Interviewer: The target is the bacterial Thoeris protein ThsB, a TIR-like domain-containing protein, and the binder is a nanobody. Everything we say about structure and binding comes from computed models of the complex, not from laboratory measurement.
Target sequence: MARKVFVSYSHRLDQQAADDFRKIFADERDVFIDKSIREDIGDLQAESIKARLSSLIKDSTVTVVLIGQETGGRSWVDWEIYHSLRKSYGNTRNGLLGIKIPDKNPCIPERLLDNIPNMGLIIDWPRDYRTLENAIEKAYQKSIYGTPNLSRPLRQRNSYR
Starting nanobody: QVQLVESGGGVVQAGGSLRLSCAASGSIFPNNLVAWYRQAPGNVRRLVAAIPGGGGSGNYEDSVRGRFTISRDNAENTVSLQMNSLKPEDTAIYYCNVDYFSPEDGYTKDSWGQGTQVTVSS

A model of the two together, with the target as the first chain:
Amino acid sequence: MARKVFVSYSHRLDQQAADDFRKIFADERDVFIDKSIREDIGDLQAESIKARLSSLIKDSTVTVVLIGQETGGRSWVDWEIYHSLRKSYGNTRNGLLGIKIPDKNPCIPERLLDNIPNMGLIIDWPRDYRTLENAIEKAYQKSIYGTPNLSRPLRQRNSYR
Amino acid sequence: QVQLVESGGGVVQAGGSLRLSCAASGSIFPNNLVAWYRQAPGNVRRLVAAIPGGGGSGNYEDSVRGRFTISRDNAENTVSLQMNSLKPEDTAIYYCNVDYFSPEDGYTKDSWGQGTQVTVSS
Repeated sequence: MARKVFVSYSHRLDQQAADDFRKIFADERDVFIDKSIREDIGDLQAESIKARLSSLIKDSTVTVVLIGQETGGRSWVDWEIYHSLRKSYGNTRNGLLGIKIPDKNPCIPERLLDNIPNMGLIIDWPRDYRTLENAIEKAYQKSIYGTPNLSRPLRQRNSYR
Repeated sequence: QVQLVESGGGVVQAGGSLRLSCAASGSIFPNNLVAWYRQAPGNVRRLVAAIPGGGGSGNYEDSVRGRFTISRDNAENTVSLQMNSLKPEDTAIYYCNVDYFSPEDGYTKDSWGQGTQVTVSS
């Protein structure tokens, strides 16, 4: 059974990489079940966005972070990792899998680095489906047996570099 | 590259005990998650116990909780798995694993030992 995955990325710069990732690995090959928002939510208020994202993260077991050149500066990416690592009412925490987007200078989120290797791993863009499946499963196992580092305060705003 | 060497496997009667040890080249264990996995014949390799870096407590899969204890000895650069009340279903090859982030390469690497056989006879 494919693991349920939430995909986190910089919507500003990395939408094409997210689309490619889903089409190559999820939609055509059934490597994982994508639990991310696919619809436009630009008209929603921040609290409605948070409620929706919390529900999607709750229904997943692994959070995949696609790492491009601004990813570590994005407040929504930080928020998504923050809540992936915490039990809320009815939730289990997610394992973390960072994937570096090809041909970009990666800006790795600090919260992701805080939790590697205890709650997850970082890989290059996978060359084949088996590599990705194995990485997702390893991230899931770390969610069960690892200990999260919860000390970093939530990012208040985006930074651009 | 980190090299890992397991020891302590063997044949034991049900109800008995074994202590597995994993030694590493270099001082990698204090700061990194170290795990024991096992693989029974015809099955996939599965995590048994893990001890996170930075002084965290061991965590265990349900079937071994209360019977197995993972511990770290930073002075000896070893991680051990004390296995008590062994059952025939514990029969497997046991592997030591360490994951570490390589800042130079920008990705997580792992190292595995060669494995040590544990056989529990009834």

Interviewer: Counting residues straight along each chain, round one pairs Asn97Tyr with Tyr107Trp, both in the nanobody's CDR3. How does the pair fare against the starting design?

Designer: It is predicted to weaken binding sharply, so the starting design remains the reference. There, binder Asn97 makes only a marginal contact with target Lys138, while binder Tyr107 lies against target Ile122. With both substitutions in place, the model no longer settles on a trustworthy placement, so there are no new contacts to interpret. Two larger aromatic side chains may be too bulky for this part of the interface, but the pair can't tell us which one matters more.

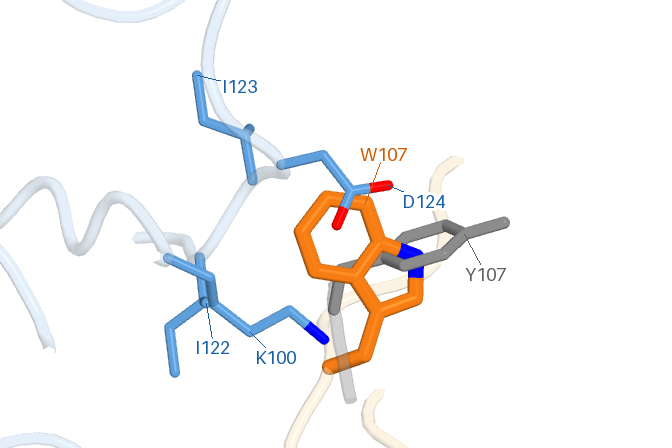
Close-up of the binder substitution Tyr107Trp, with the old side chain in gray, the new one in orange and target residues Lys100, Ile122, Ile123 and Asp124 in blue. Each close-up shows one of several predicted models, with close polar atoms joined by dashes; the text goes by what most predictions agree on, which may be fewer bonds.

Interviewer: Next come Leu33Arg in CDR1 and Gly106Ser in CDR3, again on the starting design. What happens?

Designer: Binding is predicted to diminish severely, and the reference stays put. Binder Leu33 begins with slight contact to target Asn118 and Gly146, and the backbone of binder Gly106 hydrogen-bonds to target Lys100. The model finds no dependable placement for the double variant. Arginine brings a positive charge to a surface that already holds target lysines, which may contribute, though the serine could equally be involved.

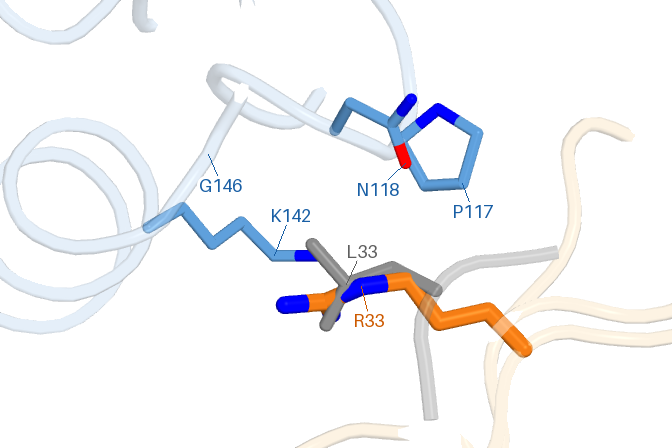
Close-up of the binder substitution Leu33Arg, with target residues Pro117, Asn118, Lys142 and Gly146.

Interviewer: Staying in CDR3, the next round combines Asp99Glu with Gly106Tyr. Where does that lead?

Designer: This pair is predicted to strengthen binding, and both substitutions enter the reference. Binder Asp99 already forms salt bridges with target Lys138 and Lys142. Glu99 keeps both and also touches target Pro117. At position 106 the backbone hydrogen bond to target Lys100 survives, and the tyrosine side chain adds contact with target Ile108. Elsewhere, binder Leu33 now rests on target Pro117, and the backbone of binder Gly53 hydrogen-bonds to target Asn118. The extra contacts plausibly help, but the gain belongs to the pair, not to either substitution alone.

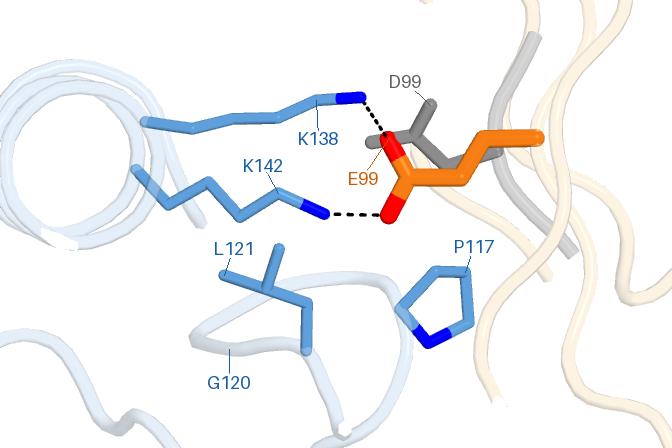
Close-up of the binder substitution Asp99Glu, with target residues Pro117, Gly120, Leu121, Lys138 and Lys142.

Interviewer: On that new reference, Pro52Ile in CDR2 is joined by Phe101Tyr in CDR3. Does the model favor them?

Designer: No, together they are predicted to weaken binding, and neither is kept. Binder Pro52 makes only light contact with target Asn118 and Thr147, whereas Ile52 sits more firmly against target Asn118 and Tyr145. Tyr101 keeps phenylalanine's contacts with target Leu113, Ile116 and Ile122. The losses are elsewhere: binder Asn59 gives up a hydrogen bond to the backbone of target Tyr145, and binder Glu99 gives up its contact with target Pro117. Tyrosine's added hydroxyl may also sit less comfortably among greasy target residues, but the pair leaves that open.

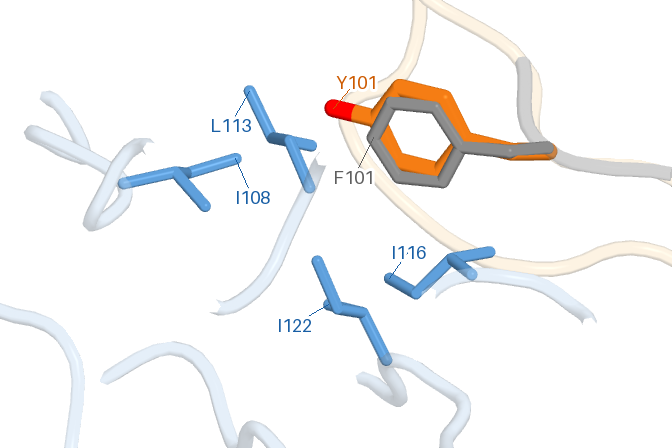
Close-up of the binder substitution Phe101Tyr, with target residues Ile108, Leu113, Ile116 and Ile122.

Interviewer: Now Gly53Tyr in CDR2 and Glu99Trp in CDR3. What do the predictions say?

Designer: A steep loss of binding is predicted, so the reference is unchanged. It has the backbone of binder Gly53 hydrogen-bonded to target Asn118, and binder Glu99 bridging target Lys138 and Lys142 while touching target Pro117. The variant has no placement the model can stand behind. Tryptophan carries no negative charge to pair with the two lysines, a likely part of the problem, though the bulky Tyr53 is a second suspect.

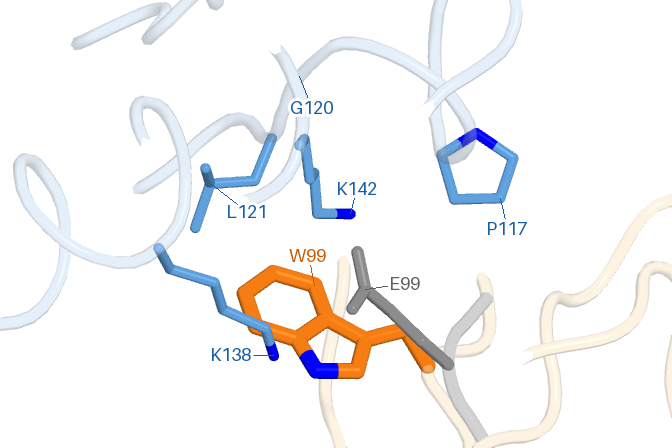
Close-up of the binder substitution Glu99Trp, with the variant laid onto the earlier design's pose and target residues Pro117, Gly120, Leu121, Lys138 and Lys142.

Interviewer: A single substitution follows: Tyr106Leu, at the CDR3 position that was glycine at the outset. What is its effect?

Designer: Tyr106Leu is predicted to boost binding, and the reference now carries Leu106 beside Glu99. The listed contacts barely distinguish the two residues: each hydrogen-bonds to target Lys100 through its backbone and places its side chain against target Ile108. The contacts therefore don't explain the gain. One modest inference is that a purely apolar side chain suits an isoleucine neighbor better than one with a hydroxyl.

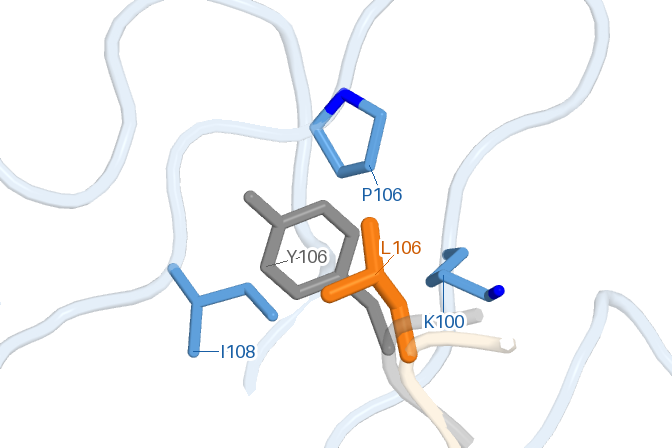
Close-up of the binder substitution Tyr106Leu, with target residues Lys100, Pro106 and Ile108.

Interviewer: Two neighbors in CDR3 change next, Tyr100Met and Phe101Ile. How do they do?

Designer: Badly: the two are predicted to weaken binding by a large margin, and the reference holds. Binder Tyr100 has only a faint contact with target Pro117, but binder Phe101 sits against target Leu113, Ile116 and Ile122. After the change the model offers no reliable placement. Isoleucine is apolar too, but smaller and not aromatic, so it may fill this greasy patch less well. The methionine's share can't be separated out.

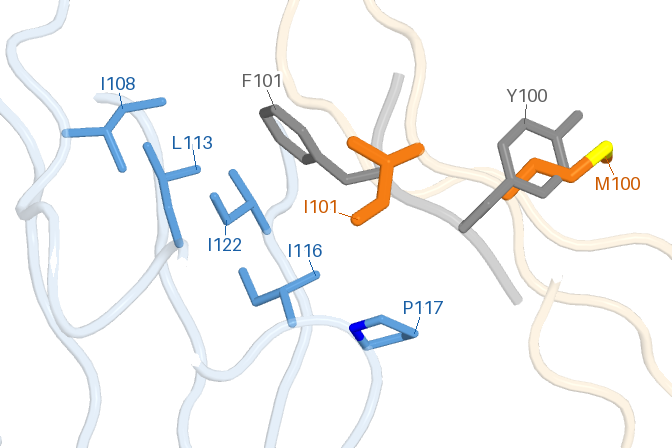
Close-up of the binder substitutions Phe101Ile and Tyr100Met, with target residues Ile108, Leu113, Ile116, Pro117 and Ile122.

Interviewer: Back to CDR2, with Gly53Asp and Ser57Arg together. Better or worse?

Designer: Worse: the pair is predicted to diminish binding, and the reference keeps Gly53 and Ser57. With Asp53, the backbone hydrogen bond to target Asn118 is gone and no lasting contact replaces it. Position 57 touches nothing consistently, either as serine or as arginine. Binder Pro52 also loses its contact with target Thr147, while binder Phe101 gains one with target Ile108. The lost hydrogen bond is a reasonable suspect, but the substitutions were made together.

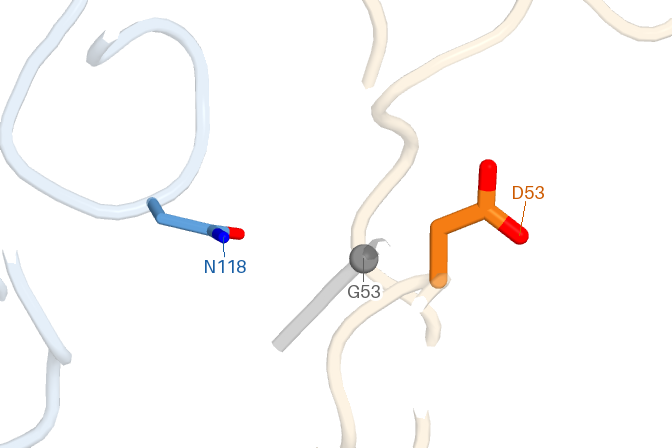
Close-up of the binder substitution Gly53Asp, with target residue Asn118.

Interviewer: What about Gly53Asn on its own?

Designer: Gly53Asn is predicted to weaken binding, and glycine stays in the reference. Here the backbone hydrogen bond to target Asn118 persists, and Asn53 even adds contact with target Pro117. Binder Leu106 also gains contact with target Pro106. Against that, three CDR2-side contacts disappear: binder Pro52 with target Thr147, binder Asn59's hydrogen bond to target Thr147, and binder Glu61 with target Tyr145. It seems that any side chain at position 53 may disturb how the neighboring residues settle.

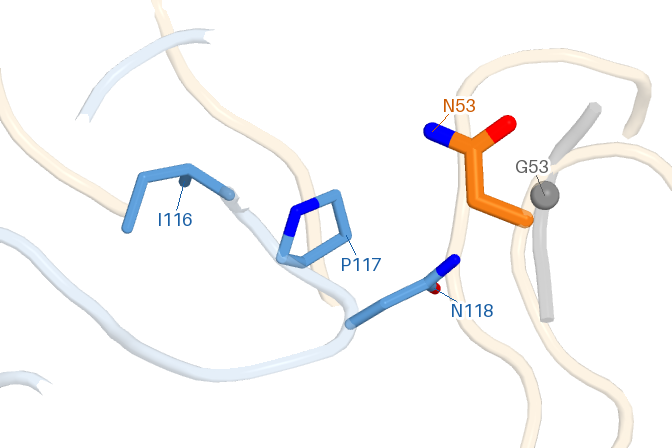
Close-up of the binder substitution Gly53Asn, with target residues Ile116, Pro117 and Asn118.

Interviewer: The following round returns to CDR3 with Glu99Leu and Tyr100Asn. What becomes of the interface?

Designer: The nanobody is modelled in a different pose, and binding is predicted to fall sharply, so the reference stands. Leu99 contacts target Ile116, but the salt bridges to target Lys138 and Lys142 are gone. Asn100 makes only a glancing contact with target Ile122, where Tyr100 had an equally faint one with target Pro117. Losing the negative charge opposite two lysines is the likeliest reason, although Tyr100Asn changed at the same time.

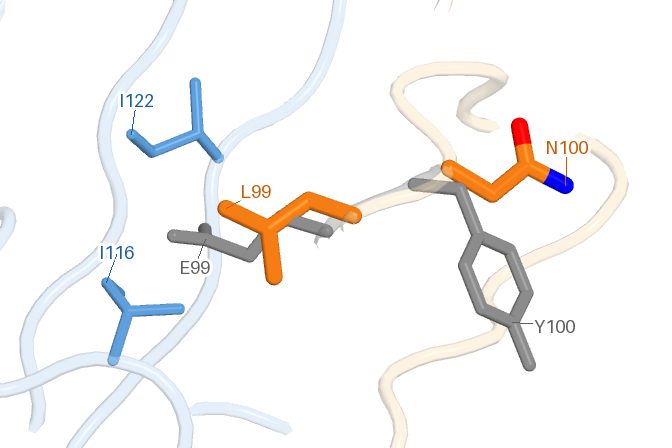
Close-up of the binder substitutions Glu99Leu and Tyr100Asn, with the old binder laid onto the new pose and target residues Ile116 and Ile122.

Interviewer: Then Leu33Val in CDR1 is paired with Ser57Gln in CDR2. Does the smaller side chain at 33 hold up?

Designer: Not in this pairing, which is predicted to weaken binding; the reference keeps Leu33 and Ser57. Val33 still touches target Pro117 and adds target Asn118, while position 57 has no steady contact before or after. The contacts listed don't account for the loss. Valine's smaller apolar surface may play a part.

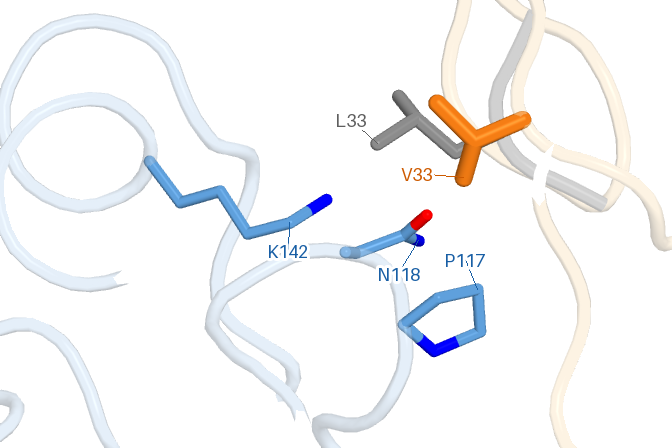
Close-up of the binder substitution Leu33Val, with target residues Pro117, Asn118 and Lys142.

Interviewer: Position 57 changes again, this time as Ser57Asp, together with Tyr107Val in CDR3. What is the verdict?

Designer: Together they are predicted to boost binding, and both join Glu99 and Leu106 in the reference. Binder Tyr107 touches target Ile122 alone; Val107 reaches target Lys100, Ile122 and Ile123. That comes despite the loss of the backbone hydrogen bond from binder Leu106 to target Lys100. A compact apolar side chain plausibly suits the two isoleucines. Asp57 has no steady target contact, so its contribution is unclear, though not ruled out.

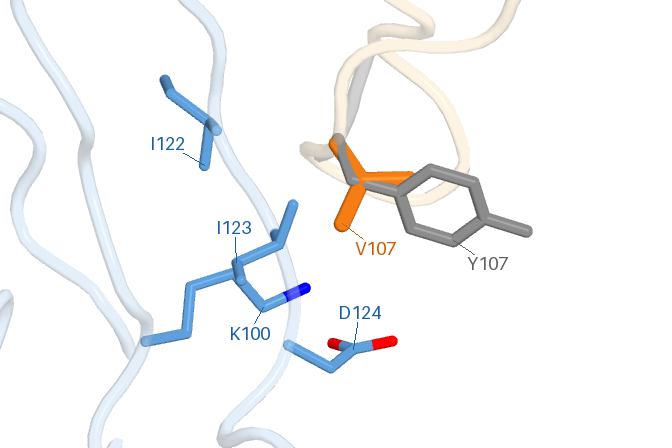
Close-up of the binder substitution Tyr107Val, with target residues Lys100, Ile122, Ile123 and Asp124.

Interviewer: On that reference, try Asp57Glu in CDR2 with Asp105Ser in CDR3.

Designer: Binding is predicted to stay about the same, so neither is adopted. Position 57 still has no steady contact. At 105, the hydrogen bond to target Lys100 comes from the binder's backbone, and it remains with serine. That probably explains why this side chain can change at little cost.

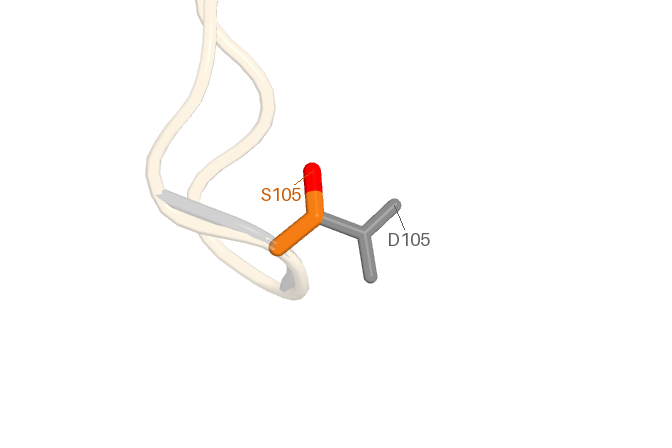
Close-up of the binder substitution Asp105Ser, with no target residue close enough to be drawn.

Interviewer: Thr108Ser in CDR3 is a small change. Is its effect small too?

Designer: Yes, predicted binding is essentially unchanged, and the reference keeps threonine. Both residues touch target Leu121, share a backbone-to-backbone hydrogen bond with target Ile122, and use the side chain for another hydrogen bond to that residue's backbone. Serine retains the hydroxyl, which fits the even result. The one listed loss is binder Val107's contact with target Ile122.

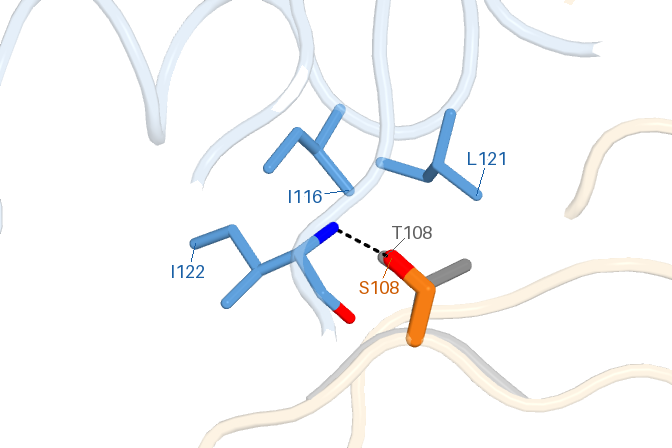
Close-up of the binder substitution Thr108Ser, with target residues Ile116, Leu121 and Ile122.

Interviewer: Phe101Val now stands alone. How does it compare?

Designer: Phe101Val is predicted to diminish binding, and phenylalanine remains. In the reference, binder Phe101 spans target Ile108, Leu113, Ile116 and Ile122; Val101 keeps only Ile116. The smaller side chain likely covers too little of this greasy patch.

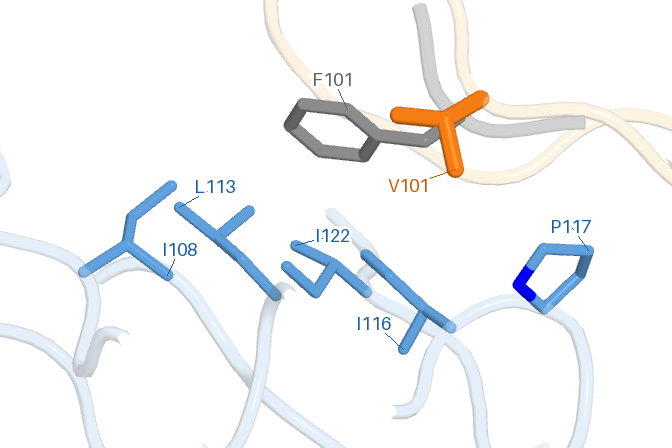
Close-up of the binder substitution Phe101Val, with target residues Ile108, Leu113, Ile116, Pro117 and Ile122.

Interviewer: Next, Val34Leu in CDR1 and Asp110Glu in CDR3.

Designer: No real change in binding is predicted, and the reference is kept. Position 34 lacks steady target contact either way. Glu110 preserves Asp110's salt bridge with target Lys138, as expected when the charge is the same. Two CDR2 contacts do drop out, binder Pro52 with target Thr147 and the Gly53 backbone hydrogen bond to target Asn118, with no visible net penalty.

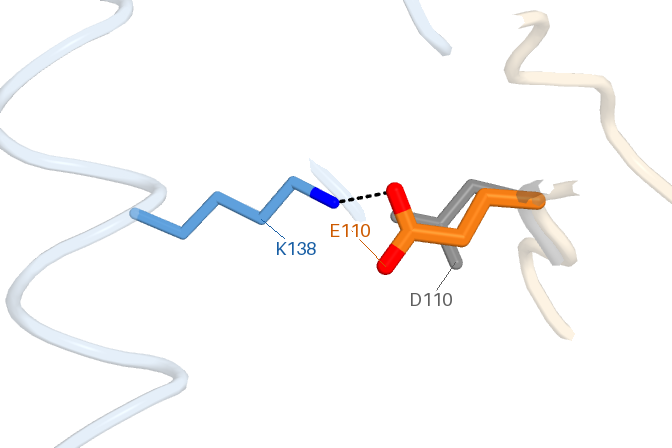
Close-up of the binder substitution Asp110Glu, with target residue Lys138.

Interviewer: And Leu33Thr by itself?

Designer: It is predicted to weaken binding greatly, so Leu33 stays. Thr33 trades the contact with target Pro117 for a hydrogen bond to target Asn118. Binder Pro52 and Asn59 also lose their contacts with target Thr147. The new polar bond apparently doesn't make up for the lost apolar contact.

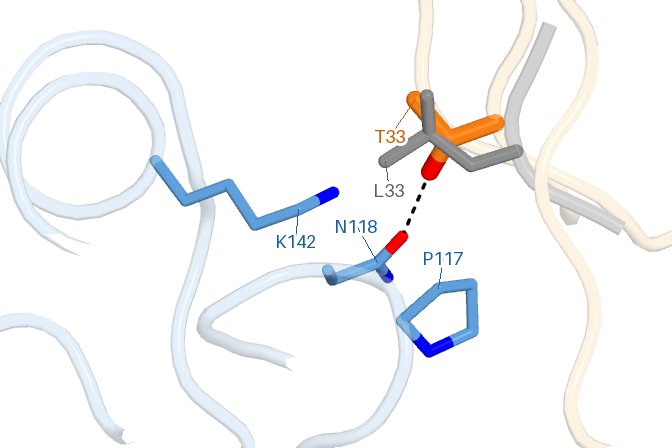
Close-up of the binder substitution Leu33Thr, with target residues Pro117, Asn118 and Lys142.

Interviewer: Leu33Arg returns, now with Phe101Tyr. What do the models make of this pair?

Designer: They put binding at about the same level, and the reference is retained. Arg33 keeps contact with target Pro117 and also touches target Lys142, despite the like charge there. Tyr101 holds target Leu113, Ile116 and Ile122 but loses Ile108. The same two contacts with target Thr147 vanish as with Leu33Thr, so their loss alone probably doesn't explain that steep drop. Arginine's long side chain can still cover the proline, which may be why it is tolerated here.

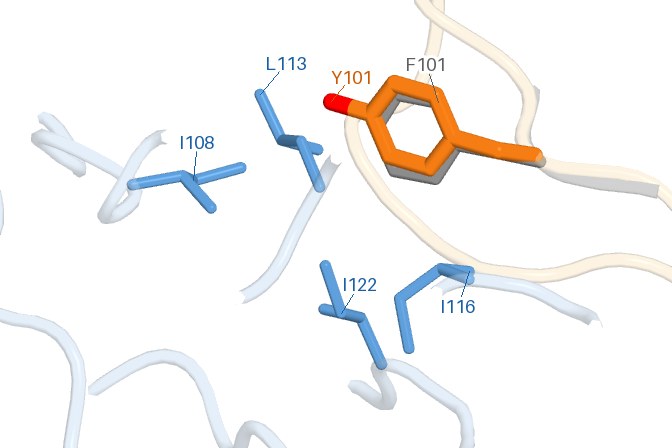
Close-up of the binder substitution Phe101Tyr, with target residues Ile108, Leu113, Ile116 and Ile122.

Interviewer: Which design stands best now, and how far has it come?

Designer: The best is the reference set by Ser57Asp with Tyr107Val. It differs from the starting nanobody by Ser57Asp, Asp99Glu, Gly106Leu and Tyr107Val, and its binding is predicted to be far stronger.
Final nanobody: QVQLVESGGGVVQAGGSLRLSCAASGSIFPNNLVAWYRQAPGNVRRLVAAIPGGGGDGNYEDSVRGRFTISRDNAENTVSLQMNSLKPEDTAIYYCNVEYFSPEDLVTKDSWGQGTQVTVSS

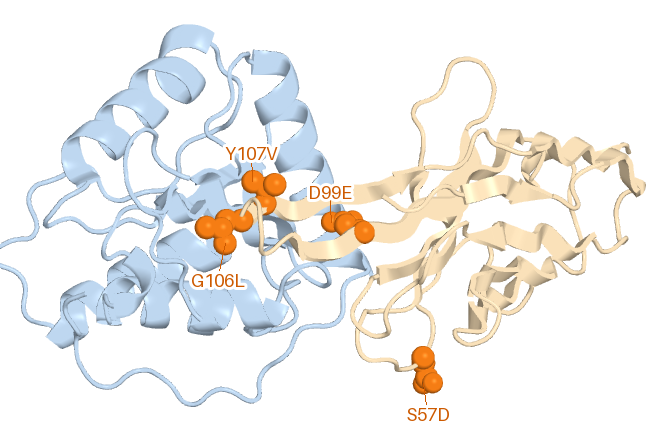
The whole final complex, with the target in pale blue, the binder in pale orange and the side chains that differ from the start as orange spheres.

Interviewer: So what does this target want from a binder?

Designer: The predictions favor a negative charge at binder position 99, facing target Lys138 and Lys142. Both rounds that removed it fared very poorly, though each carried a second substitution. Position 110 also favors an acid, and aspartate and glutamate look interchangeable there.

Beside those charges, the target offers a greasy patch. Position 101 favors a large aromatic side chain: valine alone is weaker, isoleucine failed in a pair, and tyrosine gave mixed results in two pairs. Leucine is favored over tyrosine at 106, and valine looks promising at 107, though it arrived with Ser57Asp. At 33, leucine is the safest choice. Threonine is clearly disfavored, valine did poorly in a pair, and arginine's two pairings disagree.

Position 108 needs a small side chain with a hydroxyl, and threonine or serine will do. At 105 the backbone does the work, so the side chain looks flexible. Position 53 is best left as glycine, since asparagine alone weakens predicted binding and both pairs with larger residues also lose.

What to avoid, then, is giving up the acid at 99, shrinking the aromatic at 101, or adding a side chain at 53. A new contact is no guarantee either: Gly53Asn and Leu33Thr each gain one and are still predicted to bind less well.